# Nanobody design against Paraperlucidibaca 4a-hydroxytetrahydrobiopterin dehydratase

The starting nanobody covered a mostly helical surface of 4a-hydroxytetrahydrobiopterin dehydratase from Paraperlucidibaca, where tryptophans lay among threonines and charged side chains. All structures and outcomes below were computed predictions, and none was measured at the bench.

Target sequence: MNTLWPQWQTRDDGLHIAMGFANFDAVQGFVTELMAWAQRNDHHPEVSFGYAQATVRWFSHDAGAITERDQRAARATQQLMTTWGATVS

Starting nanobody: QVQLVESGGGLVRTGGSLRLSCAASGSTFRIFAMKWYRQAPGLQREWIATITYRGNTFYASSVEGRFTGSRENEETVYLYLNNLEPEDTAVYYCEVELRPGFSSYWGQGTQVTVSS

Here is the predicted structure of the unmutated complex.
């Protein structure tokens, strides 16, 4: 599943997606593995999350634009979403 | 290299049931998650279920309540398909995820055909 979902929103400040989860255990799992991915790839998102929801933004600050690094990170985010059963909002 | 074999597909009438299995072999790393997808002709591959190594299970809304995933052991999972409908006709694939968000391994798929 390498194609970005149509629910990704392209804005001036990055690629954005919002999601819901069944419970906080799923939120915790998603965020934990997203942070681990970011460290291994040296590319870090802006994340907000609550009891059963999260939002993620990818942007390349060094380029001042959305780049292929952000596209790759968004595909990884999608994989993590299915891993933890997230639904796009 | 991890090898995956899906099995258990076949022809069944509406209202019937099947059990699919996915067996992985050759992994030198713990399997983080095993996921089920399906693809009907002319459609995109659809995620339908996840079973994680910690026992979490998640389902797409299209199959929740009818399909149940279970874990036999670290390398083998089942997907029980109940109350099958013609719309469930597809090739069912298993995906093994060693590191979430990275490259994963896929099986060849198993055909499920639901007749009226």
């Amino acid at each position: 599943m390498n194609t970005l979902w149509p629910q990704w929103q392209t804005r001036d400040d990055g690629l954005h997606i919002a999601m819901g989860f069944a419970n906080f255990d799923a939120v915790q799992g998603f965020v934990t593995e997203l942070m681990a991915w970011a460290q291994r790839n040296d590319h870090h998102p802006e994340v907000s999350f609550g009891y059963a929801q999260a939002t993620v933004r990818w942007f390349s600050h060094d380029a001042g634009a959305i780049t292929e690094r952000d596209q790759r990170a968004a595909r990884a985010t999608q994989q993590l979403m299915t891993t933890w059963g997230a639904t796009v909002s | 290299q991890v090898q995956l074999v899906e099995s258990g597909g076949g022809l069944v009438r509406t209202g019937g049931s099947l059990r699919l299995s996915c067996a992985a072999s050759g992994s030198t790393f713990r399997i983080f998650a095993m996921k089920w997808y399906r693809q009907a002709p002319g459609l995109q591959r659809e995620w339908i279920a996840t079973i994680t190594y910690r026992g979490n299970t998640f389902y797409a809304s299209s199959v929740e309540g009818r399909f149940t995933g279970s874990r036999e052991n670290e390398e083998t999972v089942y997907l029980y398909l109940n109350n099958l409908e013609p719309e469930d006709t597809a090739v069912y694939y298993c995906e093994v995820e060693l590191r979430p968000g990275f490259s994963s391994y896929w099986g060849q798929g198993t055909q499920v055909t639901v007749s009226s």

Residues are numbered sequentially along each chain, not by an antibody scheme. In each round a script changed the incumbent, the best binder so far, and the variant was compared with it.

## Round 1: G101D

In the binder's CDR3, G101 only grazed target W37, A76, Q79 and L80. With aspartate there, predicted binding was sharply reduced, and no reliable complex emerged. In this starting context, the charge may have sat poorly beside largely nonpolar neighbors.

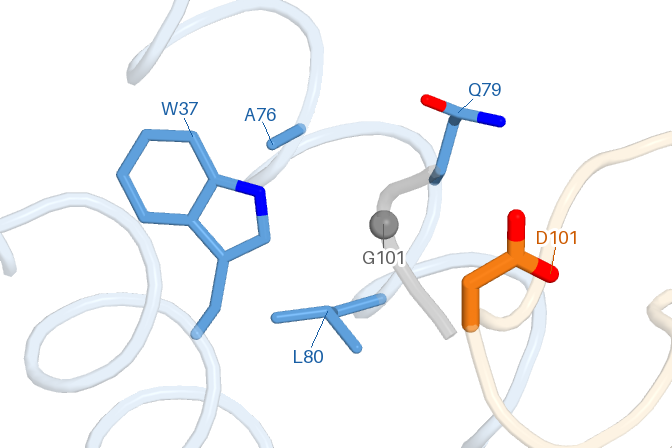
G101D laid onto the incumbent's pose near target W37, A76, Q79 and L80, with the old side chain gray, the new one orange and target residues blue. Dashes in these pictures mark polar contacts in a single prediction; the text counts only contacts that most of the models share.

## Round 2: E97T

CDR3 residue E97 hydrogen-bonded to target T83. The threonine variant ranked far lower and could not be placed with confidence. Threonine was probably too short to keep a bond on which the starting design may have depended.

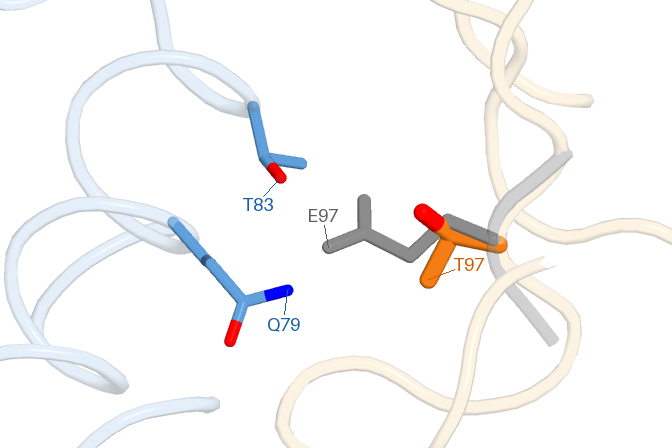
E97T overlaid on the incumbent's pose, with target Q79 and T83.

## Round 3: F32E

The ring of F32, in CDR1, rested against target E33, T83 and W84. Glutamate in its place was predicted to bind much more weakly, with no dependable pose. Losing that packing while putting an acid near target E33 was plausibly more than this interface could absorb.

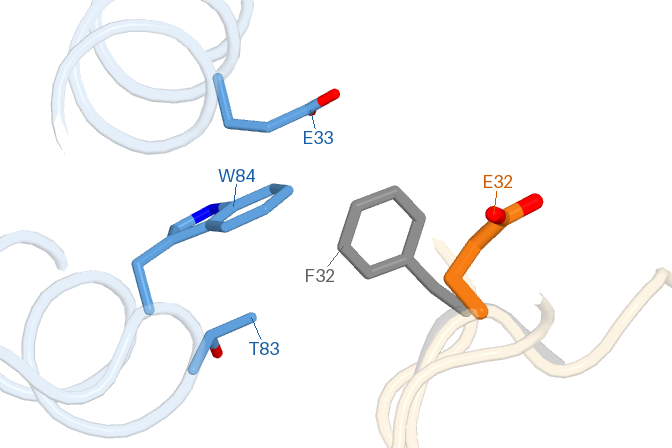
F32E on the incumbent's pose beside target E33, T83 and W84.

## Round 4: K35D/R99L/F102T

Binder K35 hydrogen-bonded to the target's Q79 backbone and to T82 and T83, also packing on both threonines. In CDR3, R99 lay near the like charge of target R40, and F102 packed on target W37. Predicted binding fell steeply and the pose became uncertain. Losing the lysine's hydrogen bonds or the aromatic ring could have outweighed any relief from repulsion.

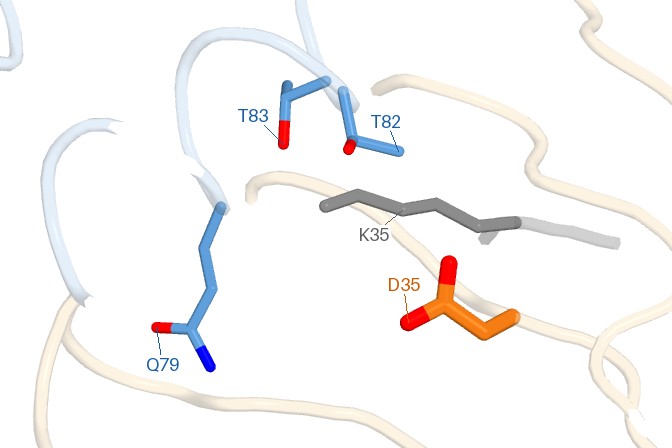
The K35D site with target Q79, T82 and T83.

## Round 5: E97T/G101D

This pair replaced E97, the partner of target T83, and G101, which lightly touched target W37, A76, Q79 and L80. The variant ranked far below the incumbent and lacked a credible pose. Neither change made up for the other.

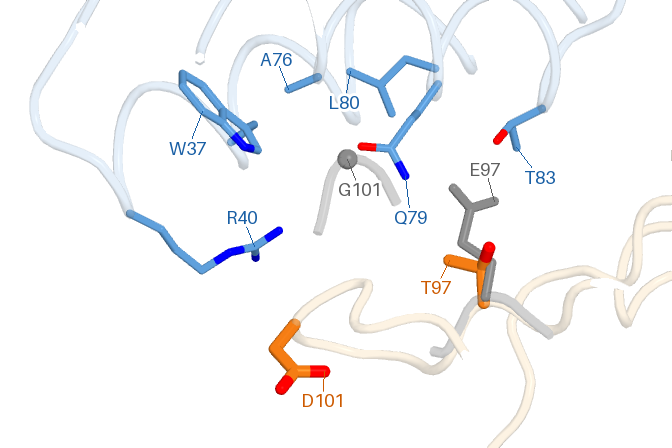
E97T and G101D overlaid on the incumbent's pose, near target W37, R40, Q79 and T83.

## Round 6: F58R/E97K/G101Q

In CDR2, F58 packed on target A26, W84 and G85, while binder E97 bonded to target T83 and G101 made only glancing contact. Predicted binding was greatly reduced, leaving no trustworthy complex. Arginine may have suited the nonpolar patch poorly, although the charge reversal at 97 or the bulk at 101 could also have been responsible.

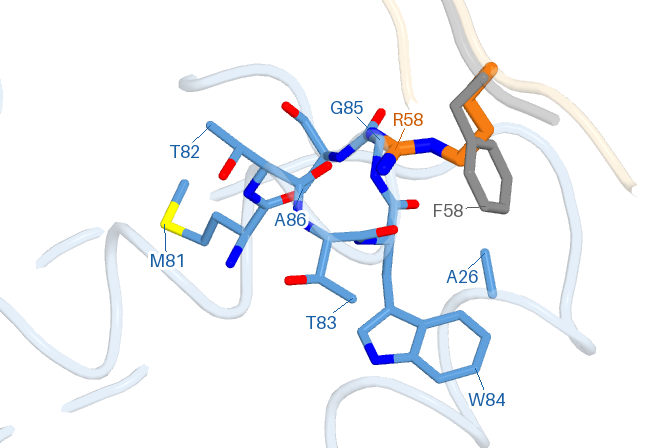
F58R laid onto the incumbent's pose near target A26, W84 and G85.

## Round 7: R99W/P100T/G101A

These changes rewrote the CDR3 tip, where R99 approached target R40, P100 packed on target E33, and G101 brushed target W37 and its neighbors. The result ranked much lower, with its placement unresolved. Proline restricts a backbone and glycine frees it, so replacing both may have reshaped the loop.

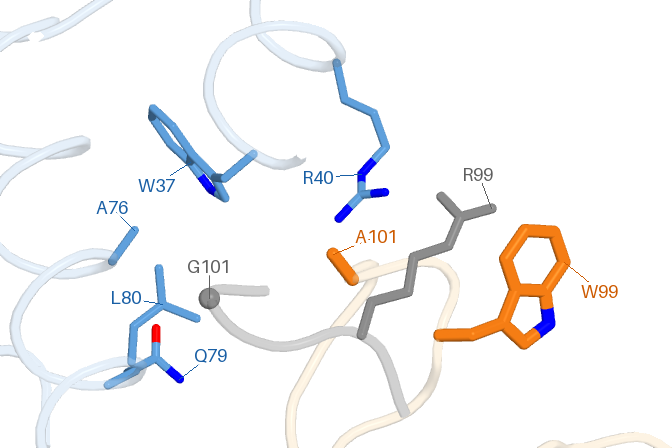
G101A and R99W on the incumbent's pose, with target W37, R40, A76, Q79 and L80.

## Round 8: T52N

CDR2 residue T52 made only slight contact with target T83. Asparagine improved predicted binding, and the variant became the incumbent.

N52 hydrogen-bonded to the backbone of target T83, probably because its amide reached farther than threonine's hydroxyl. Nearby, binder Y53 gained a hydrogen bond to target E33, and both Y53 and R54 packed on target W84. One added bond appeared to have helped seat the whole loop.

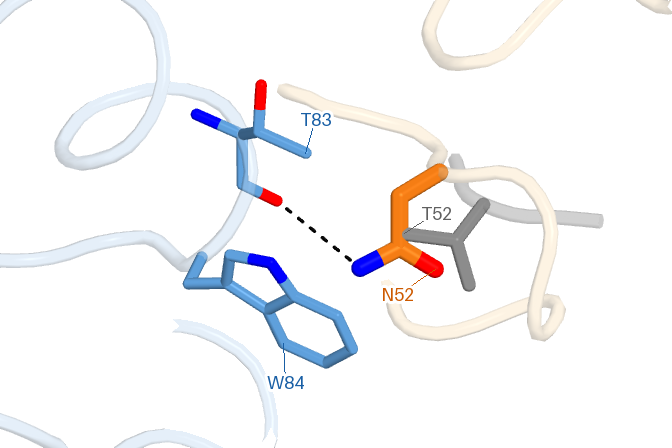
T52N beside target T83 and W84.

## Round 9: R54W/F58T/G101L

In the new incumbent, R54 formed a salt bridge with target D25 and packed on W84. Binder F58 covered target A26, W84 and G85, and G101 still skimmed the surface around target W37. The triple variant was predicted to bind far more weakly and had no convincing pose. Tryptophan could not supply the salt bridge, nor threonine the ring, and either loss may have mattered.

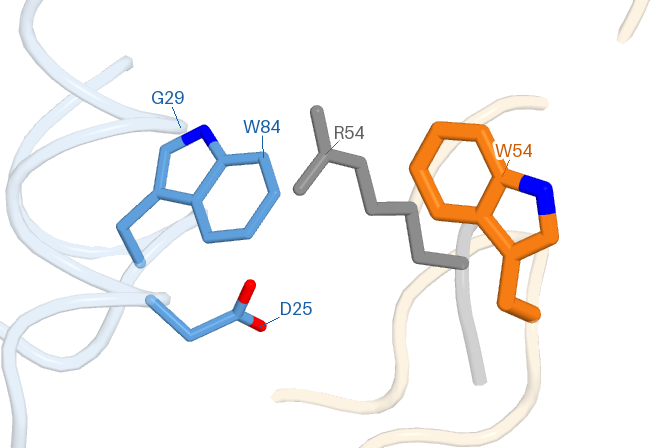
R54W overlaid on the incumbent's pose, with target D25, G29 and W84.

## Round 10: N56R/F102Y

Binder N56 grazed target D25 and W84, and F102 lay against target W37. Predicted binding dropped heavily, and no reliable arrangement was found. An arginine near D25 and one extra hydroxyl on a ring seemed mild, so the known contacts did not explain this result.

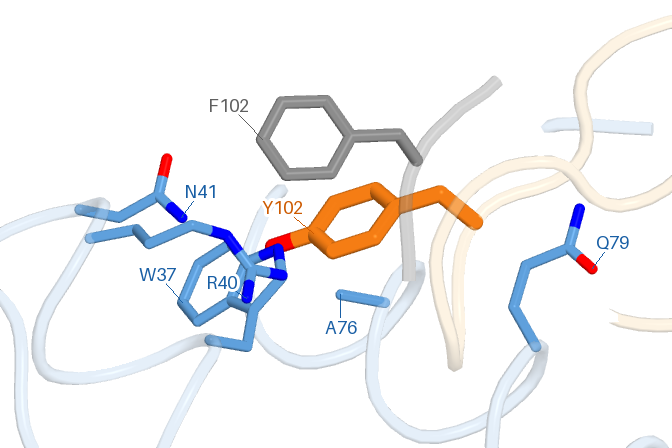
F102Y on the incumbent's pose among target W37, R40, N41, A76 and Q79.

## Round 11: F32M/N52D/G101N

Binder F32 now packed only on target E33, N52 bonded to the target's T83 backbone, and G101 remained in light contact near target W37. This combination ranked far lower, without a secure pose. Aspartate cannot donate a hydrogen bond to a backbone carbonyl as asparagine can, which made N52D a plausible but unisolated cause.

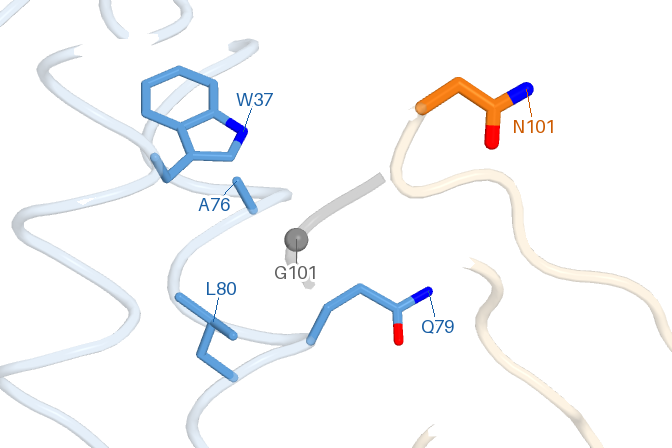
G101N laid onto the incumbent's pose near target W37, A76, Q79 and L80.

## Round 12: K35N/R54V

K35 hydrogen-bonded to target Q79, T82 and T83, while R54 paired with target D25 and leaned on W84. Shortening both greatly reduced predicted binding and left the pose in doubt. Asparagine probably could not reach the lysine's partners, and valine offered no charge.

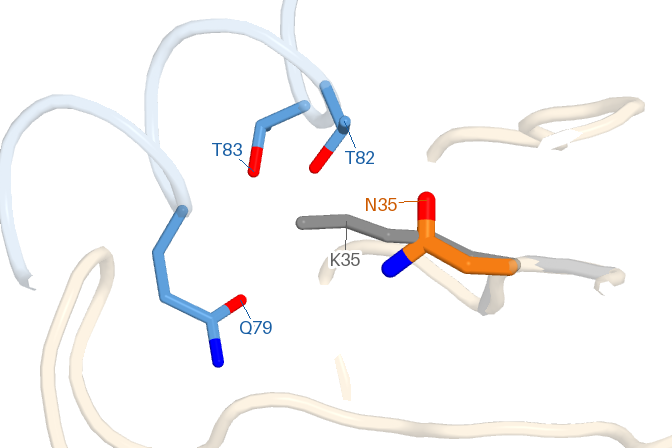
K35N overlaid on the incumbent's pose, with target Q79, T82 and T83.

## Round 13: F58L/E95Q

F58 sat on target A26, W84 and G85, and E95 in CDR3 hydrogen-bonded to target Q79. Much weaker binding was predicted for the pair, with no settled complex. Both changes were conservative, so the flat ring, the carboxylate or both may have been needed.

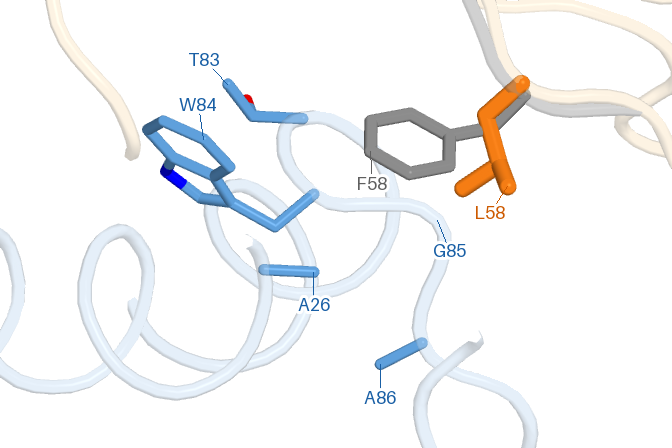
F58L on the incumbent's pose near target A26, W84 and G85.

## Round 14: P100V/F102W/S104T

Along CDR3, the backbone of P100 hydrogen-bonded to target R40, F102 packed on target W37, and S104 bonded to target Q79. The variant fell far down the ranking and gave no dependable pose. Added bulk, or the loss of proline's rigidity, may have displaced the loop.

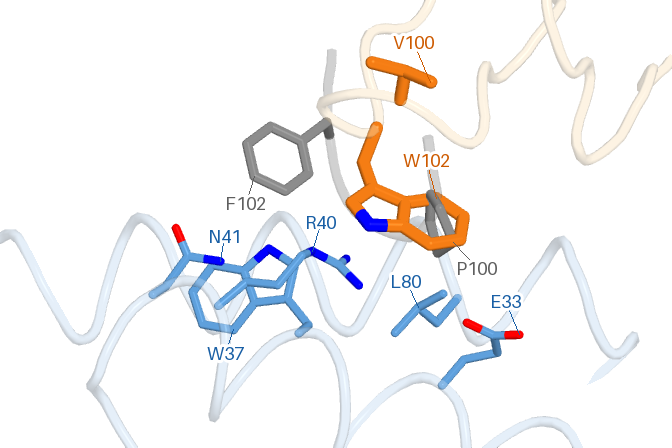
F102W and P100V laid onto the incumbent's pose, with target E33, W37, R40, N41 and L80.

## Round 15: A33P/F58Y

The binder's A33, in CDR1, just reached target T83, and F58 packed on target A26, W84 and G85. Predicted binding was severely reduced, and the nanobody could not be confidently positioned. Proline may have distorted the strand leading to binder K35, or the tyrosine hydroxyl may have lacked room.

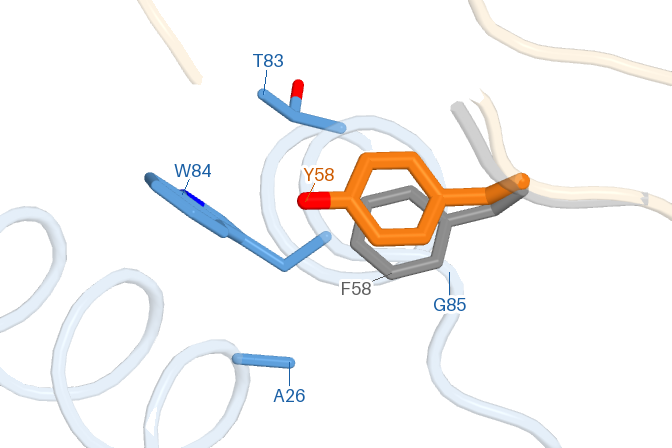
F58Y overlaid on the incumbent's pose beside target A26, T83, W84 and G85.

## Round 16: F32E/E97T

Binder F32 packed on target E33, and E97 hydrogen-bonded to target T83. The double variant was predicted to bind more tightly and took over as incumbent.

E32 packed on target T83 despite the nearby like charge of target E33, while T97 only brushed target Q79. Binder A33 gained packing on T83, and target E33 gained packing from binder Y53 and a salt bridge from R99.

Each change alone had ranked far lower in the starting design. Removing one acid may have made way for the other near T83, or N52 may have steadied the interface enough to allow both. The rounds did not separate these explanations.

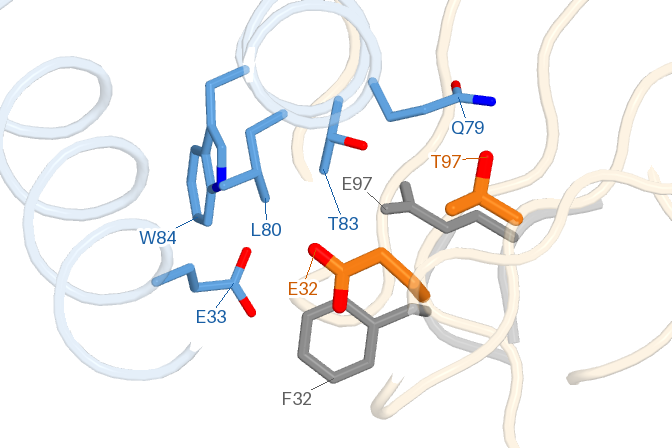
F32E and E97T with target E33, Q79, L80, T83 and W84.

## Round 17: N56D/G101D/S103D

Binder N56 lightly touched target W84, G101 grazed target W37, and S103 had no stable contact. With aspartate at all three, the design ranked higher and became the incumbent.

D101 formed a salt bridge with target R40 and a hydrogen bond with N41, while D56 stayed marginal and D103 found no steady partner. Binder F102 gained packing on target A76 and Q79. The bridge from binder R99 to target E33 was lost, as was the bond from binder S104 to target Q79.

The new contacts pointed to D101 as the likeliest contributor, though it was not isolated here. Given rounds 1 and 5, it probably needed the surrounding changes to bring its charge to R40.

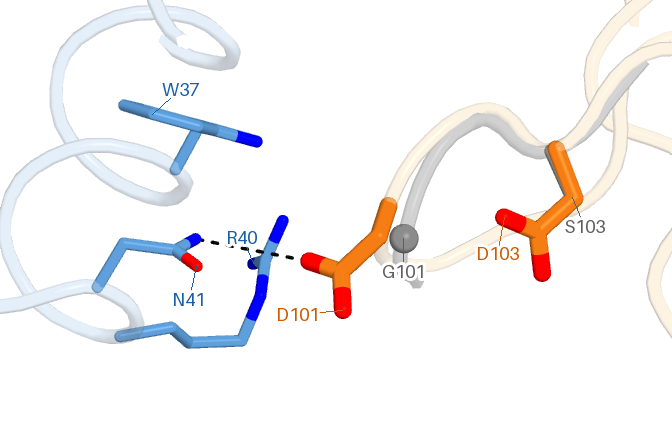
G101D and S103D with target W37, R40 and N41.

## Round 18: R30S/M34W/R99F

None of binder R30, M34 or R99 held a steady contact with the target. Predicted binding was essentially unchanged, so the incumbent stayed.

S30 and W34 made no lasting contact, and F99 only skimmed target E33. Binder E32 gained a hydrogen bond to target T83 and framework R45 packed on target M1, but binder F102 lost its packing on target A76. These small shifts may have offset one another.

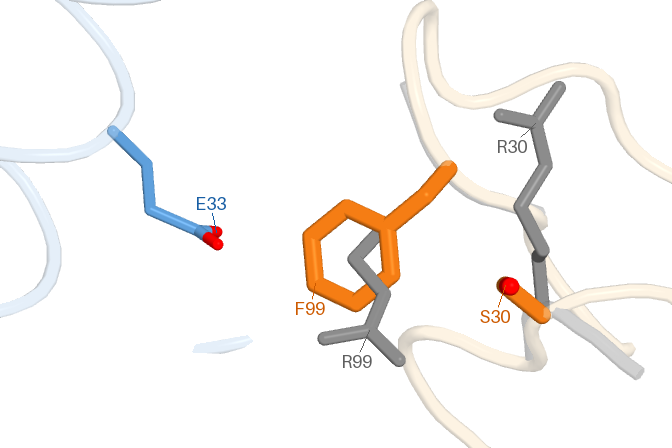
R99F and R30S with target E33.

## The final design

The best design came from round 17 and carried F32E/T52N/N56D/E97T/G101D/S103D. It ranked far higher than the start, with a confidently predicted interface.

Final nanobody: QVQLVESGGGLVRTGGSLRLSCAASGSTFRIEAMKWYRQAPGLQREWIATINYRGDTFYASSVEGRFTGSRENEETVYLYLNNLEPEDTAVYYCEVTLRPDFDSYWGQGTQVTVSS

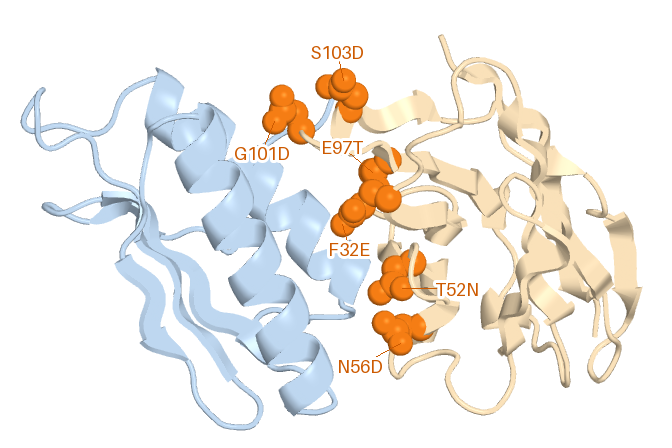
The whole final complex, with the target pale blue, the binder pale orange and side chains that differ from the start as orange spheres.

## What the target wants from a binder

The predictions favored polar partners for the helix bearing target Q79, T82 and T83. The binder supplied a long lysine donor at 35, hydrogen bonds from T50 and E95, and an asparagine at 52 that reached the T83 backbone. That asparagine was the only gain traced to a single change.

Around this center they favored aromatic packing: binder F58 on target A26, W84 and G85, W47 on target T82 and G85, Y53 on target E33 and W84, and F102 on target W37, A76, Q79 and L80. Binder R54 also covered target W84. At the edge, target R40 suited the binder's P100 backbone and an acid at 101, which also bonded to target N41.

The predictions argued against shortening binder K35 or replacing R54, F58, P100 or F102, even with similar residues, although these were only changed alongside others. Binder positions 30, 34 and 99 tolerated joint replacement in the final design. E32, T97 and D101 were favored only in combination on the N52 background, and each ranked far lower alone in the starting design.